Side-chain changes in a minibinder against a BlaI/MecI/CopY family regulator

The binder covers a largely helical surface in the C-terminal half of a BlaI/MecI/CopY family transcriptional regulator from Anaerobutyricum, where nonpolar side chains lie among charged and polar ones. All structures and binding effects described here are computed predictions, not measurements.

Target sequence: MTKTEMQVMEFFWETGKSYTFAELQKYFTEKKGWKKQTLNTYLRNLHMKEFIKKDFIHRKTVYTAISKKEYERKKAEDFLQKNYKGKLHNFLVALTGKSIVTKDDEKELLRYLEEEKDGKL

Starting binder sequence: MAEHVKEFLRILFNNISEPEFPARARRVLRKAKREGLTPAQRRGVDQLEKNLDKHEREAAAEQ

Computed backbone of the complex, before any changes:
């Protein structure tokens, strides 16, 4: 994620609200001097990365960011997959010593992470 | 080995944005190394340390 894309995410997290494109454009033009095309590019990239969601409400597209907690979860998952040939599978093989790891093993690991985050054993 | 993996993952998923994250994560990896690693586990730990180095560089660039 670029530094500029992070500014968009921080705005969403600081306000905790959903916004139309026009509302976002007003804010970023006034505060950052951004052109319309610049904002649209960042919103498209953030949506492709699944950091923001689009909804159609009252005939307008409304953008909502994932929570900061969800962003940090995605960042942690990406950390695990960096340089493991881009796969969680390879990470599991490296740590468990198993030659073959099934999708069930990946699902089990993700469940452990959810339980540890929630404090459940 | 499973306890060290769980501890590392807990730190990663709960603390990745904190300034002390890399030091805490490395401490766990040092504990795992002291208990002995298979060659495959060693390669995995080495890669995690490389990922931590990259994370620190990226975090510094974002400030």

The 63-residue binder meets the target mainly through its first and third helices. This starting design is the first baseline, and each variant is built on and compared with the baseline, the best design so far.

Leu9Met + Glu62Pro comes out level in the prediction. Binder Met9 keeps target Phe91 and Leu113 and trades Leu80 for Leu109, plausibly an even exchange of nonpolar contacts. Binder position 62 loses only a glancing contact, and Arg10 loses its salt bridge to target Glu116. Neither change is kept.

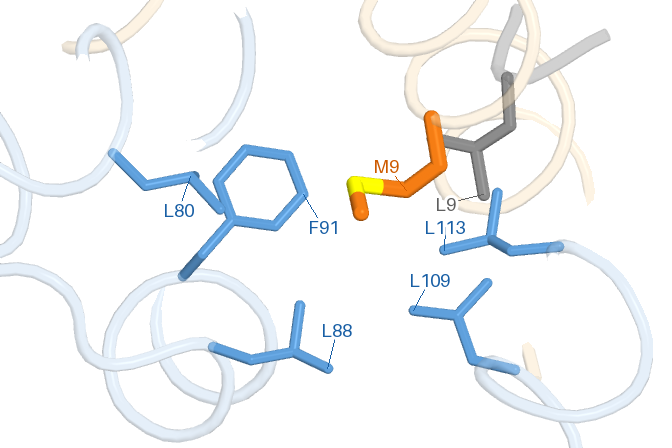
Leu9Met, with the old side chain gray, the new one orange and target residues, including Leu80, Phe91, Leu109 and Leu113, blue. Only one of the repeated predictions is pictured each time, with dashes for its possible hydrogen bonds; the text counts only contacts that most of the models share.

Phe13Val + Gln47Tyr comes out behind in the prediction, with no reliable bound arrangement. In the baseline, binder Phe13 lies against target Ala76, Glu77, Leu80 and Leu113, and Gln47 against Asn83 and Tyr84. Valine may be too small or tyrosine too bulky; the pair cannot be separated.

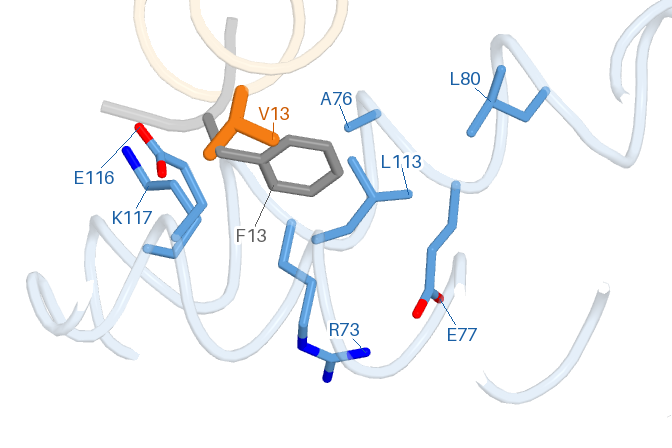
Phe13Val near target Ala76, Glu77, Leu80 and Leu113.

With Ile16His + Glu62Leu, the design falls far behind in the prediction and its placement is uncertain. Binder Ile16 had rested on target Glu72, Lys75 and Ala76, whereas Glu62 was peripheral. That makes the more polar histidine the likelier cause, though it is not tested alone.

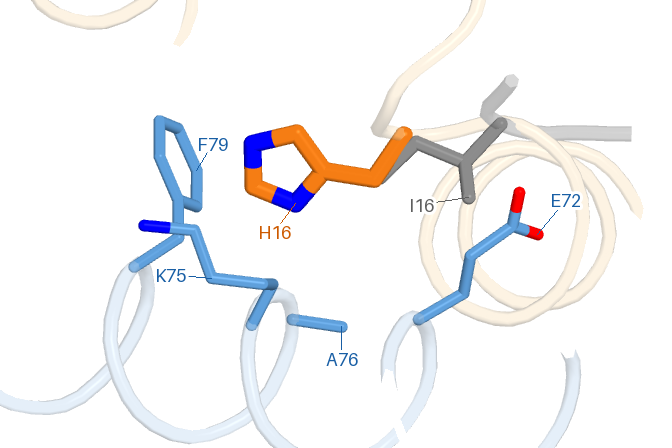
Ile16His near target Glu72, Lys75, Ala76 and Phe79.

Leu12Phe + Thr38Ser comes out far ahead in the prediction and becomes the baseline. Binder Phe12 keeps the leucine's contacts with target Ala76, Phe79 and Leu80 and also reaches Phe91, suggesting that the ring fills this hydrophobic patch better. The binder shifts, bringing its Phe8 and Leu9 onto target Leu95. Neither residue at position 38 makes lasting contact.

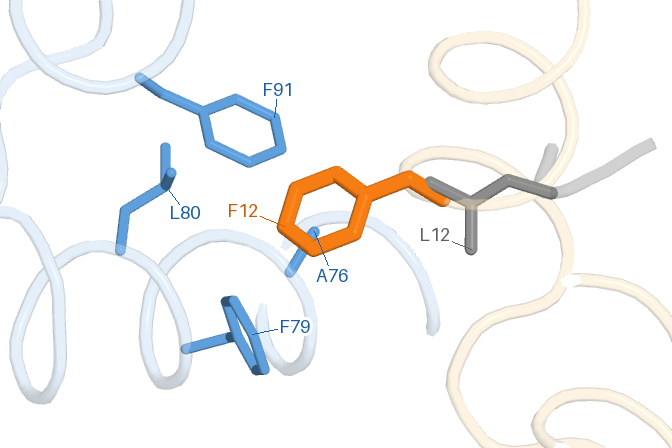
Leu12Phe among target Ala76, Phe79, Leu80 and Phe91.

Phe13Lys puts the design far behind in the prediction. Binder Lys13 keeps target Leu113 and hydrogen-bonds to the backbone of Glu116, but gives up the ring's contacts with Arg73, Ala76, Leu80 and Leu88. A flexible, charged chain apparently cannot replace that broad packing.

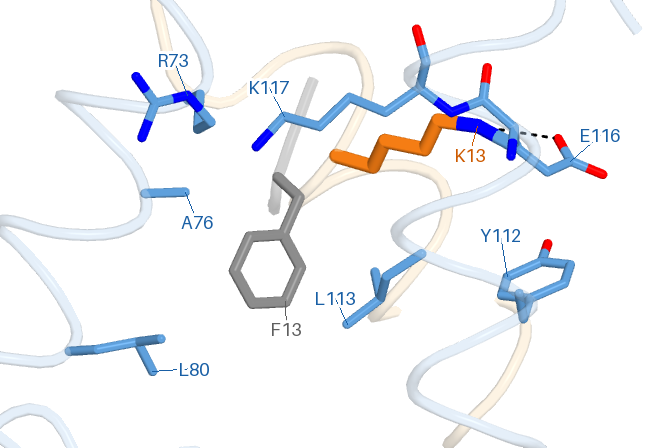
Phe13Lys near target Arg73, Ala76, Leu80, Leu113 and Glu116.

For His55Val, the prediction places the variant far behind. Binder Val55 still touches target Phe79, as histidine did, but nearby binder Leu52 no longer does. A β-branched residue may suit this helix poorly, although the contacts hardly explain so large a drop.

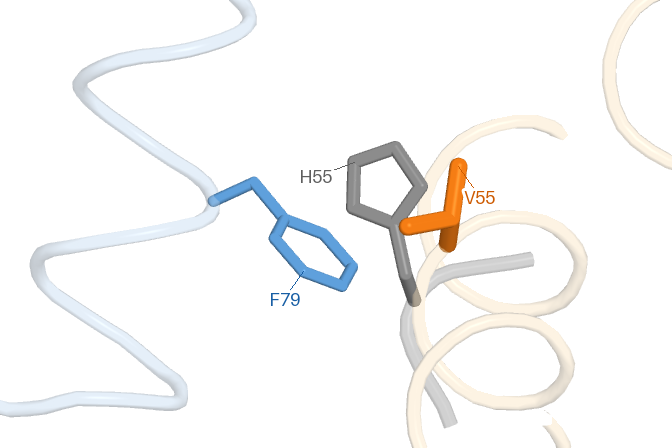
His55Val beside target Phe79.

Asn15Ser is level with the baseline in the prediction and is not kept. Both binder side chains only graze target Glu72, so these small polar residues probably contribute little.

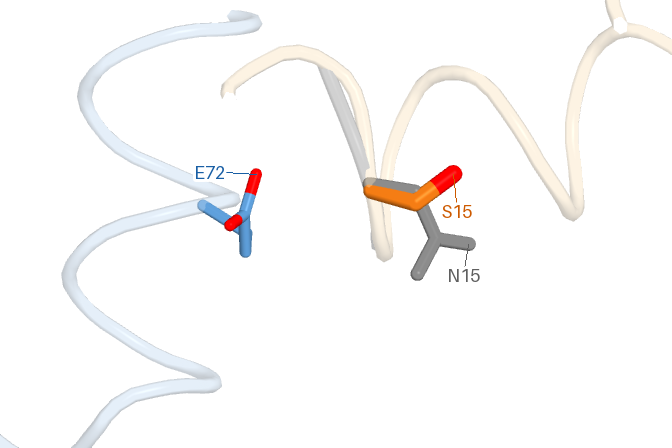
Asn15Ser beside target Glu72.

Val5Ile comes out ahead in the prediction and is carried forward. Binder Val5 lay against target Leu95 and Thr96, yet the larger Ile5 only brushes Leu95, and binder Phe8 loses target Phe91. The contacts do not account for the gain.

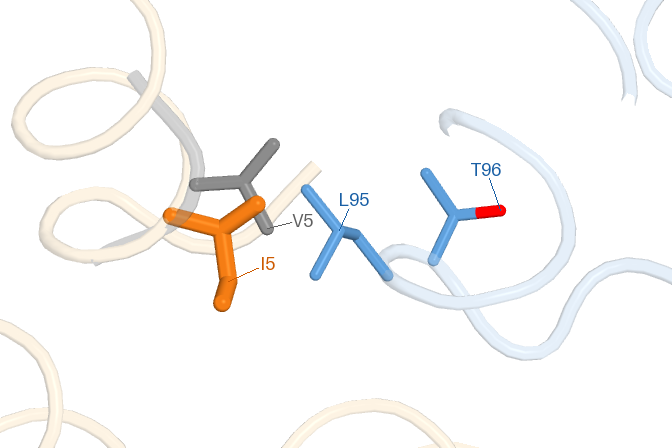
Val5Ile near target Leu95 and Thr96.

Phe12Leu, a reversion, comes out far behind in the prediction. Binder Leu12 keeps target Ala76, Phe79 and Leu80 but cannot reach Phe91. The binder shifts, and its Phe8 and Leu9 leave target Leu95. Because Ser38 remains, this variant ties the earlier gain to the phenylalanine.

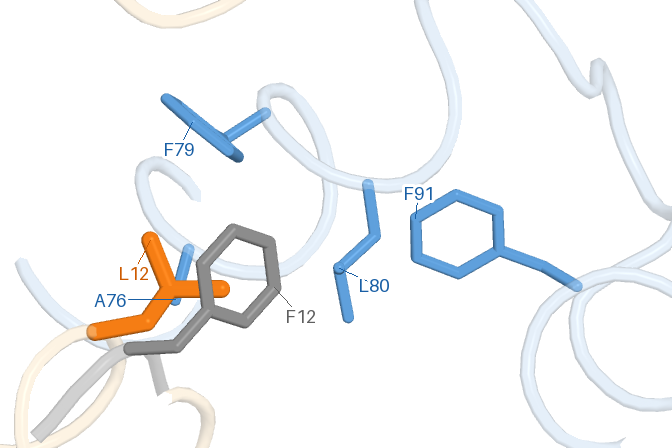
Phe12Leu among target Ala76, Phe79, Leu80 and Phe91.

Phe12Gln lands far behind in the prediction, and no dependable complex emerges. A polar amide is presumably a poor substitute for the binder's ring among target Ala76, Phe79, Leu80 and Phe91, whose side chains offer no hydrogen-bond partner.

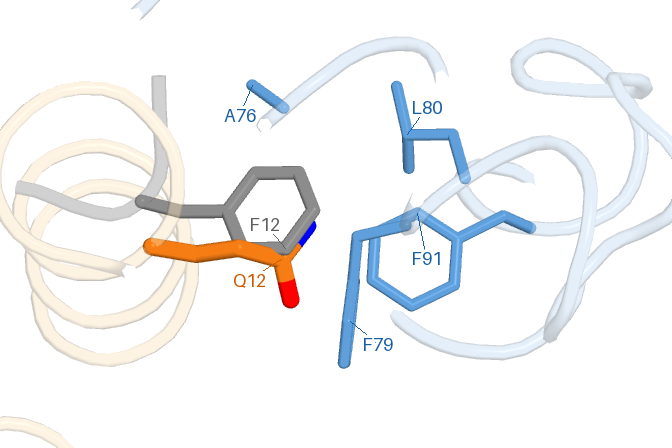
Phe12Gln near target Ala76, Phe79, Leu80 and Phe91.

His4Trp + Leu9Ser moves ahead in the prediction, and both changes enter the baseline. Binder Trp4 lies against target Leu95, where His4 had no lasting contact. Ser9 keeps target Leu109 but gives up Phe91, Leu92 and Leu95, while binder Phe8 moves from Leu95 to Phe91. The aromatic residues may cover the surface that leucine vacates, but neither change can be credited alone.

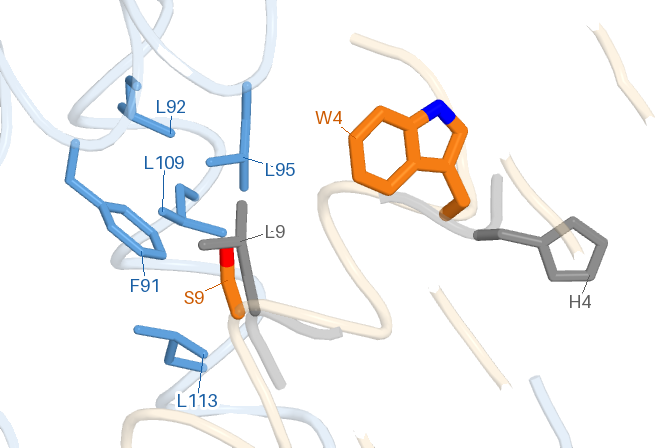
His4Trp and Leu9Ser near target Phe91, Leu92, Leu95 and Leu109.

In the prediction, Glu7Ser + Asn14Ser comes out about even, and it is set aside. Binder Ser7 skims target Tyr112, where glutamate made no stable contact. Ser14 loses the asparagine's hydrogen bond to target Arg73, as does the backbone of binder Phe13, suggesting that these bonds are dispensable.

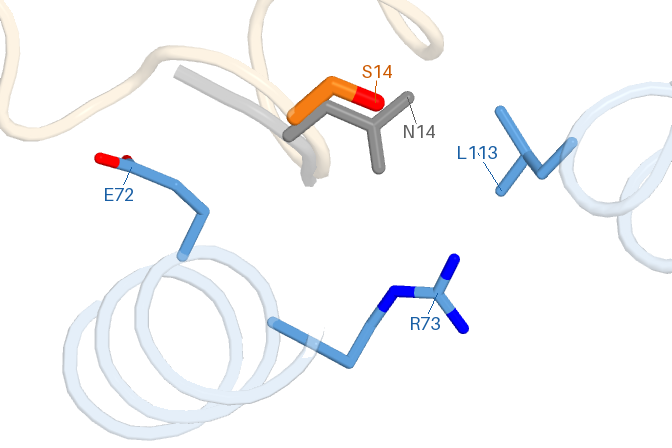
Asn14Ser near target Glu72, Arg73 and Leu113.

Arg10Glu + Asn51Met drops far behind in the prediction. Binder Glu10 gains a hydrogen bond to target Tyr112 but replaces a positive charge beside Glu116 with a negative one. Binder Met51 still touches target Phe79 and Tyr84, but loses Asn83 and the hydrogen bond to Tyr84. Charge repulsion, the lost bond or both could be responsible.

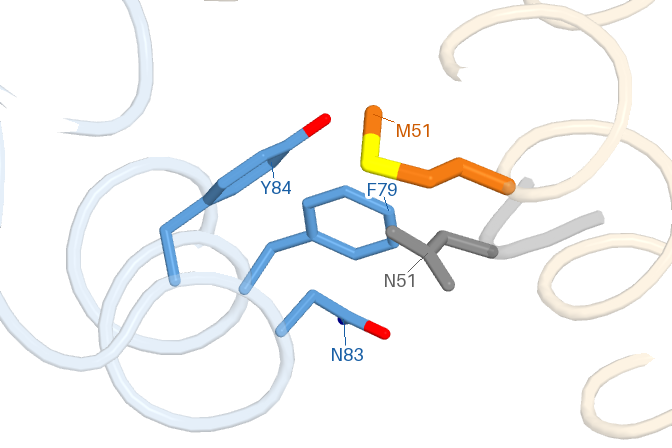
Asn51Met near target Phe79, Asn83 and Tyr84.

Asn14Tyr comes out neither ahead nor behind in the prediction and is not kept. Binder Tyr14 gives up the bond to target Arg73, lies against Lys69, Leu113 and Lys117, and hydrogen-bonds to the Leu113 backbone. The extra contacts bring no evident benefit at this apparently tolerant position.

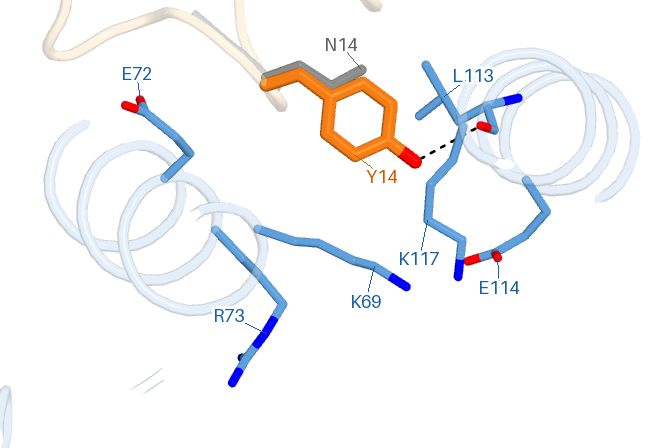
Asn14Tyr near target Lys69, Arg73, Leu113 and Lys117.

Trp4Leu leaves the design far behind in the prediction. Binder Leu4 makes no lasting contact with target Leu95, and binder Gln41 loses its hydrogen bond to that residue's backbone. Binder Phe8 returns to Leu95 without making up the loss. The reach of tryptophan therefore seems to matter more than hydrophobicity alone.

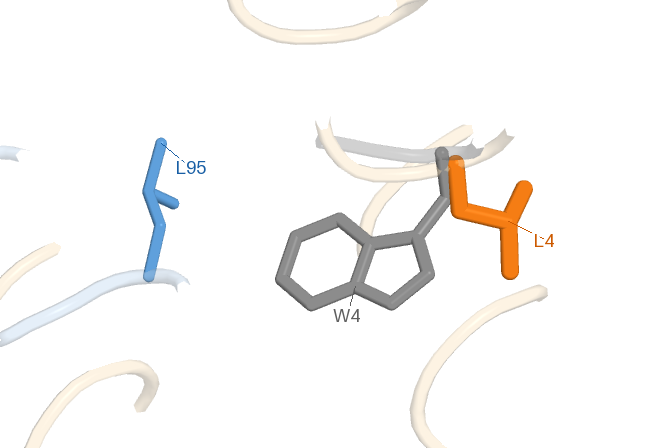
Trp4Leu near target Leu95.

Ile5Val + Phe12Tyr comes out far behind in the prediction, without a trustworthy binding mode. Valine shortens the binder side chain at target Leu95 and Thr96, while tyrosine adds a hydroxyl to the ring that lay among Ala76, Phe79, Leu80 and Phe91. Burying that polar group could be costly.

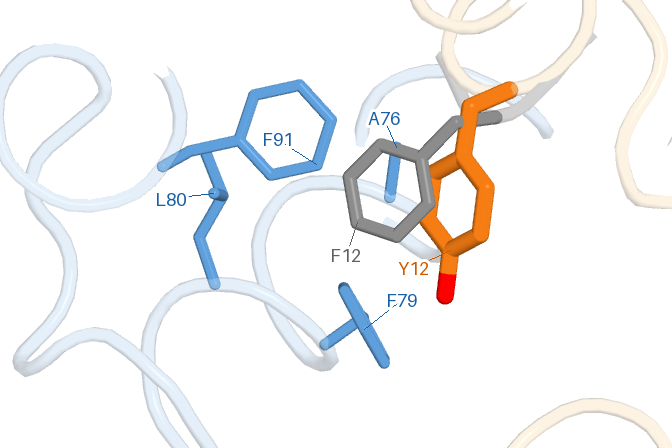
Phe12Tyr near target Ala76, Phe79, Leu80 and Phe91.

Ile5Val alone stays level in the prediction, so the baseline retains isoleucine. Binder Val5 keeps target Leu95 and loses Thr96, while binder Phe8 gains Leu95. This points to Tyr12 as the cause of the preceding loss, and suggests that isoleucine's earlier advantage depends on its neighbors.

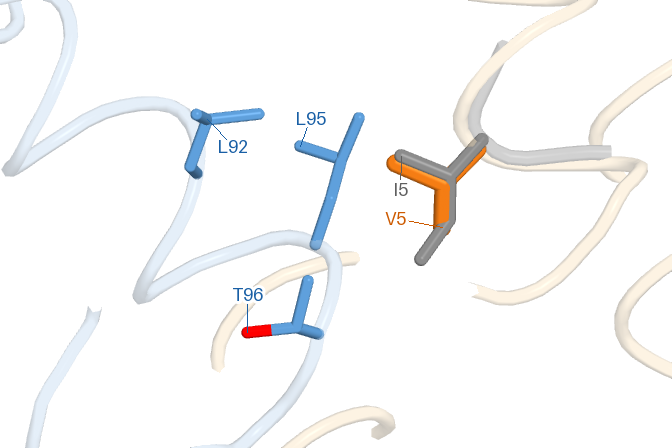
Ile5Val near target Leu92, Leu95 and Thr96.

The best design carries His4Trp + Val5Ile + Leu9Ser + Leu12Phe + Thr38Ser. It comes out far ahead of the start in the prediction, with a confidently modelled interface.

Final binder sequence: MAEWIKEFSRIFFNNISEPEFPARARRVLRKAKREGLSPAQRRGVDQLEKNLDKHEREAAAEQ

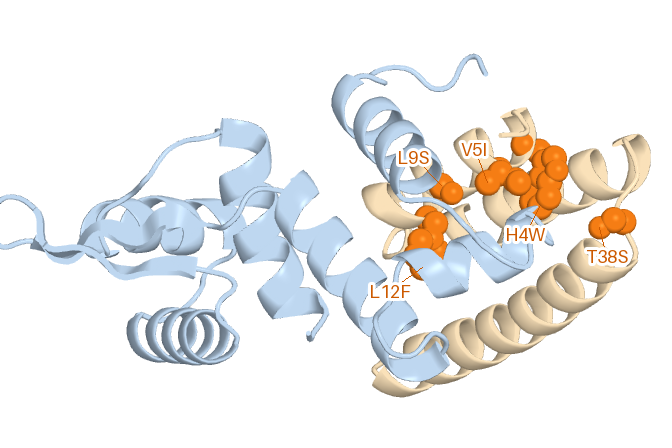
The final complex, with the target pale blue, the binder pale orange and side chains that differ from the start as orange spheres.

For this target, the predictions favor aromatic side chains along the binder's first helix: Phe12 against target Ala76, Phe79, Leu80 and Phe91; Phe13 against Ala76, Leu80, Leu88 and Leu113; and Trp4 against Leu95. They disfavor leucine, glutamine and probably tyrosine at binder position 12, lysine at 13 and leucine at 4. With Trp4 present, position 5 accepts isoleucine or valine, and position 9 can be as small as serine.

On the binder's third helix, the predictions favor histidine over valine at position 55, against target Phe79. Binder Ile16 near target Ala76, Arg10 beside Glu116 and the hydrogen-bonding Asn51 at Tyr84 also seem worth keeping, although each was changed only as part of a pair. Binder positions 7, 14 and 15 appear tolerant of the substitutions tried.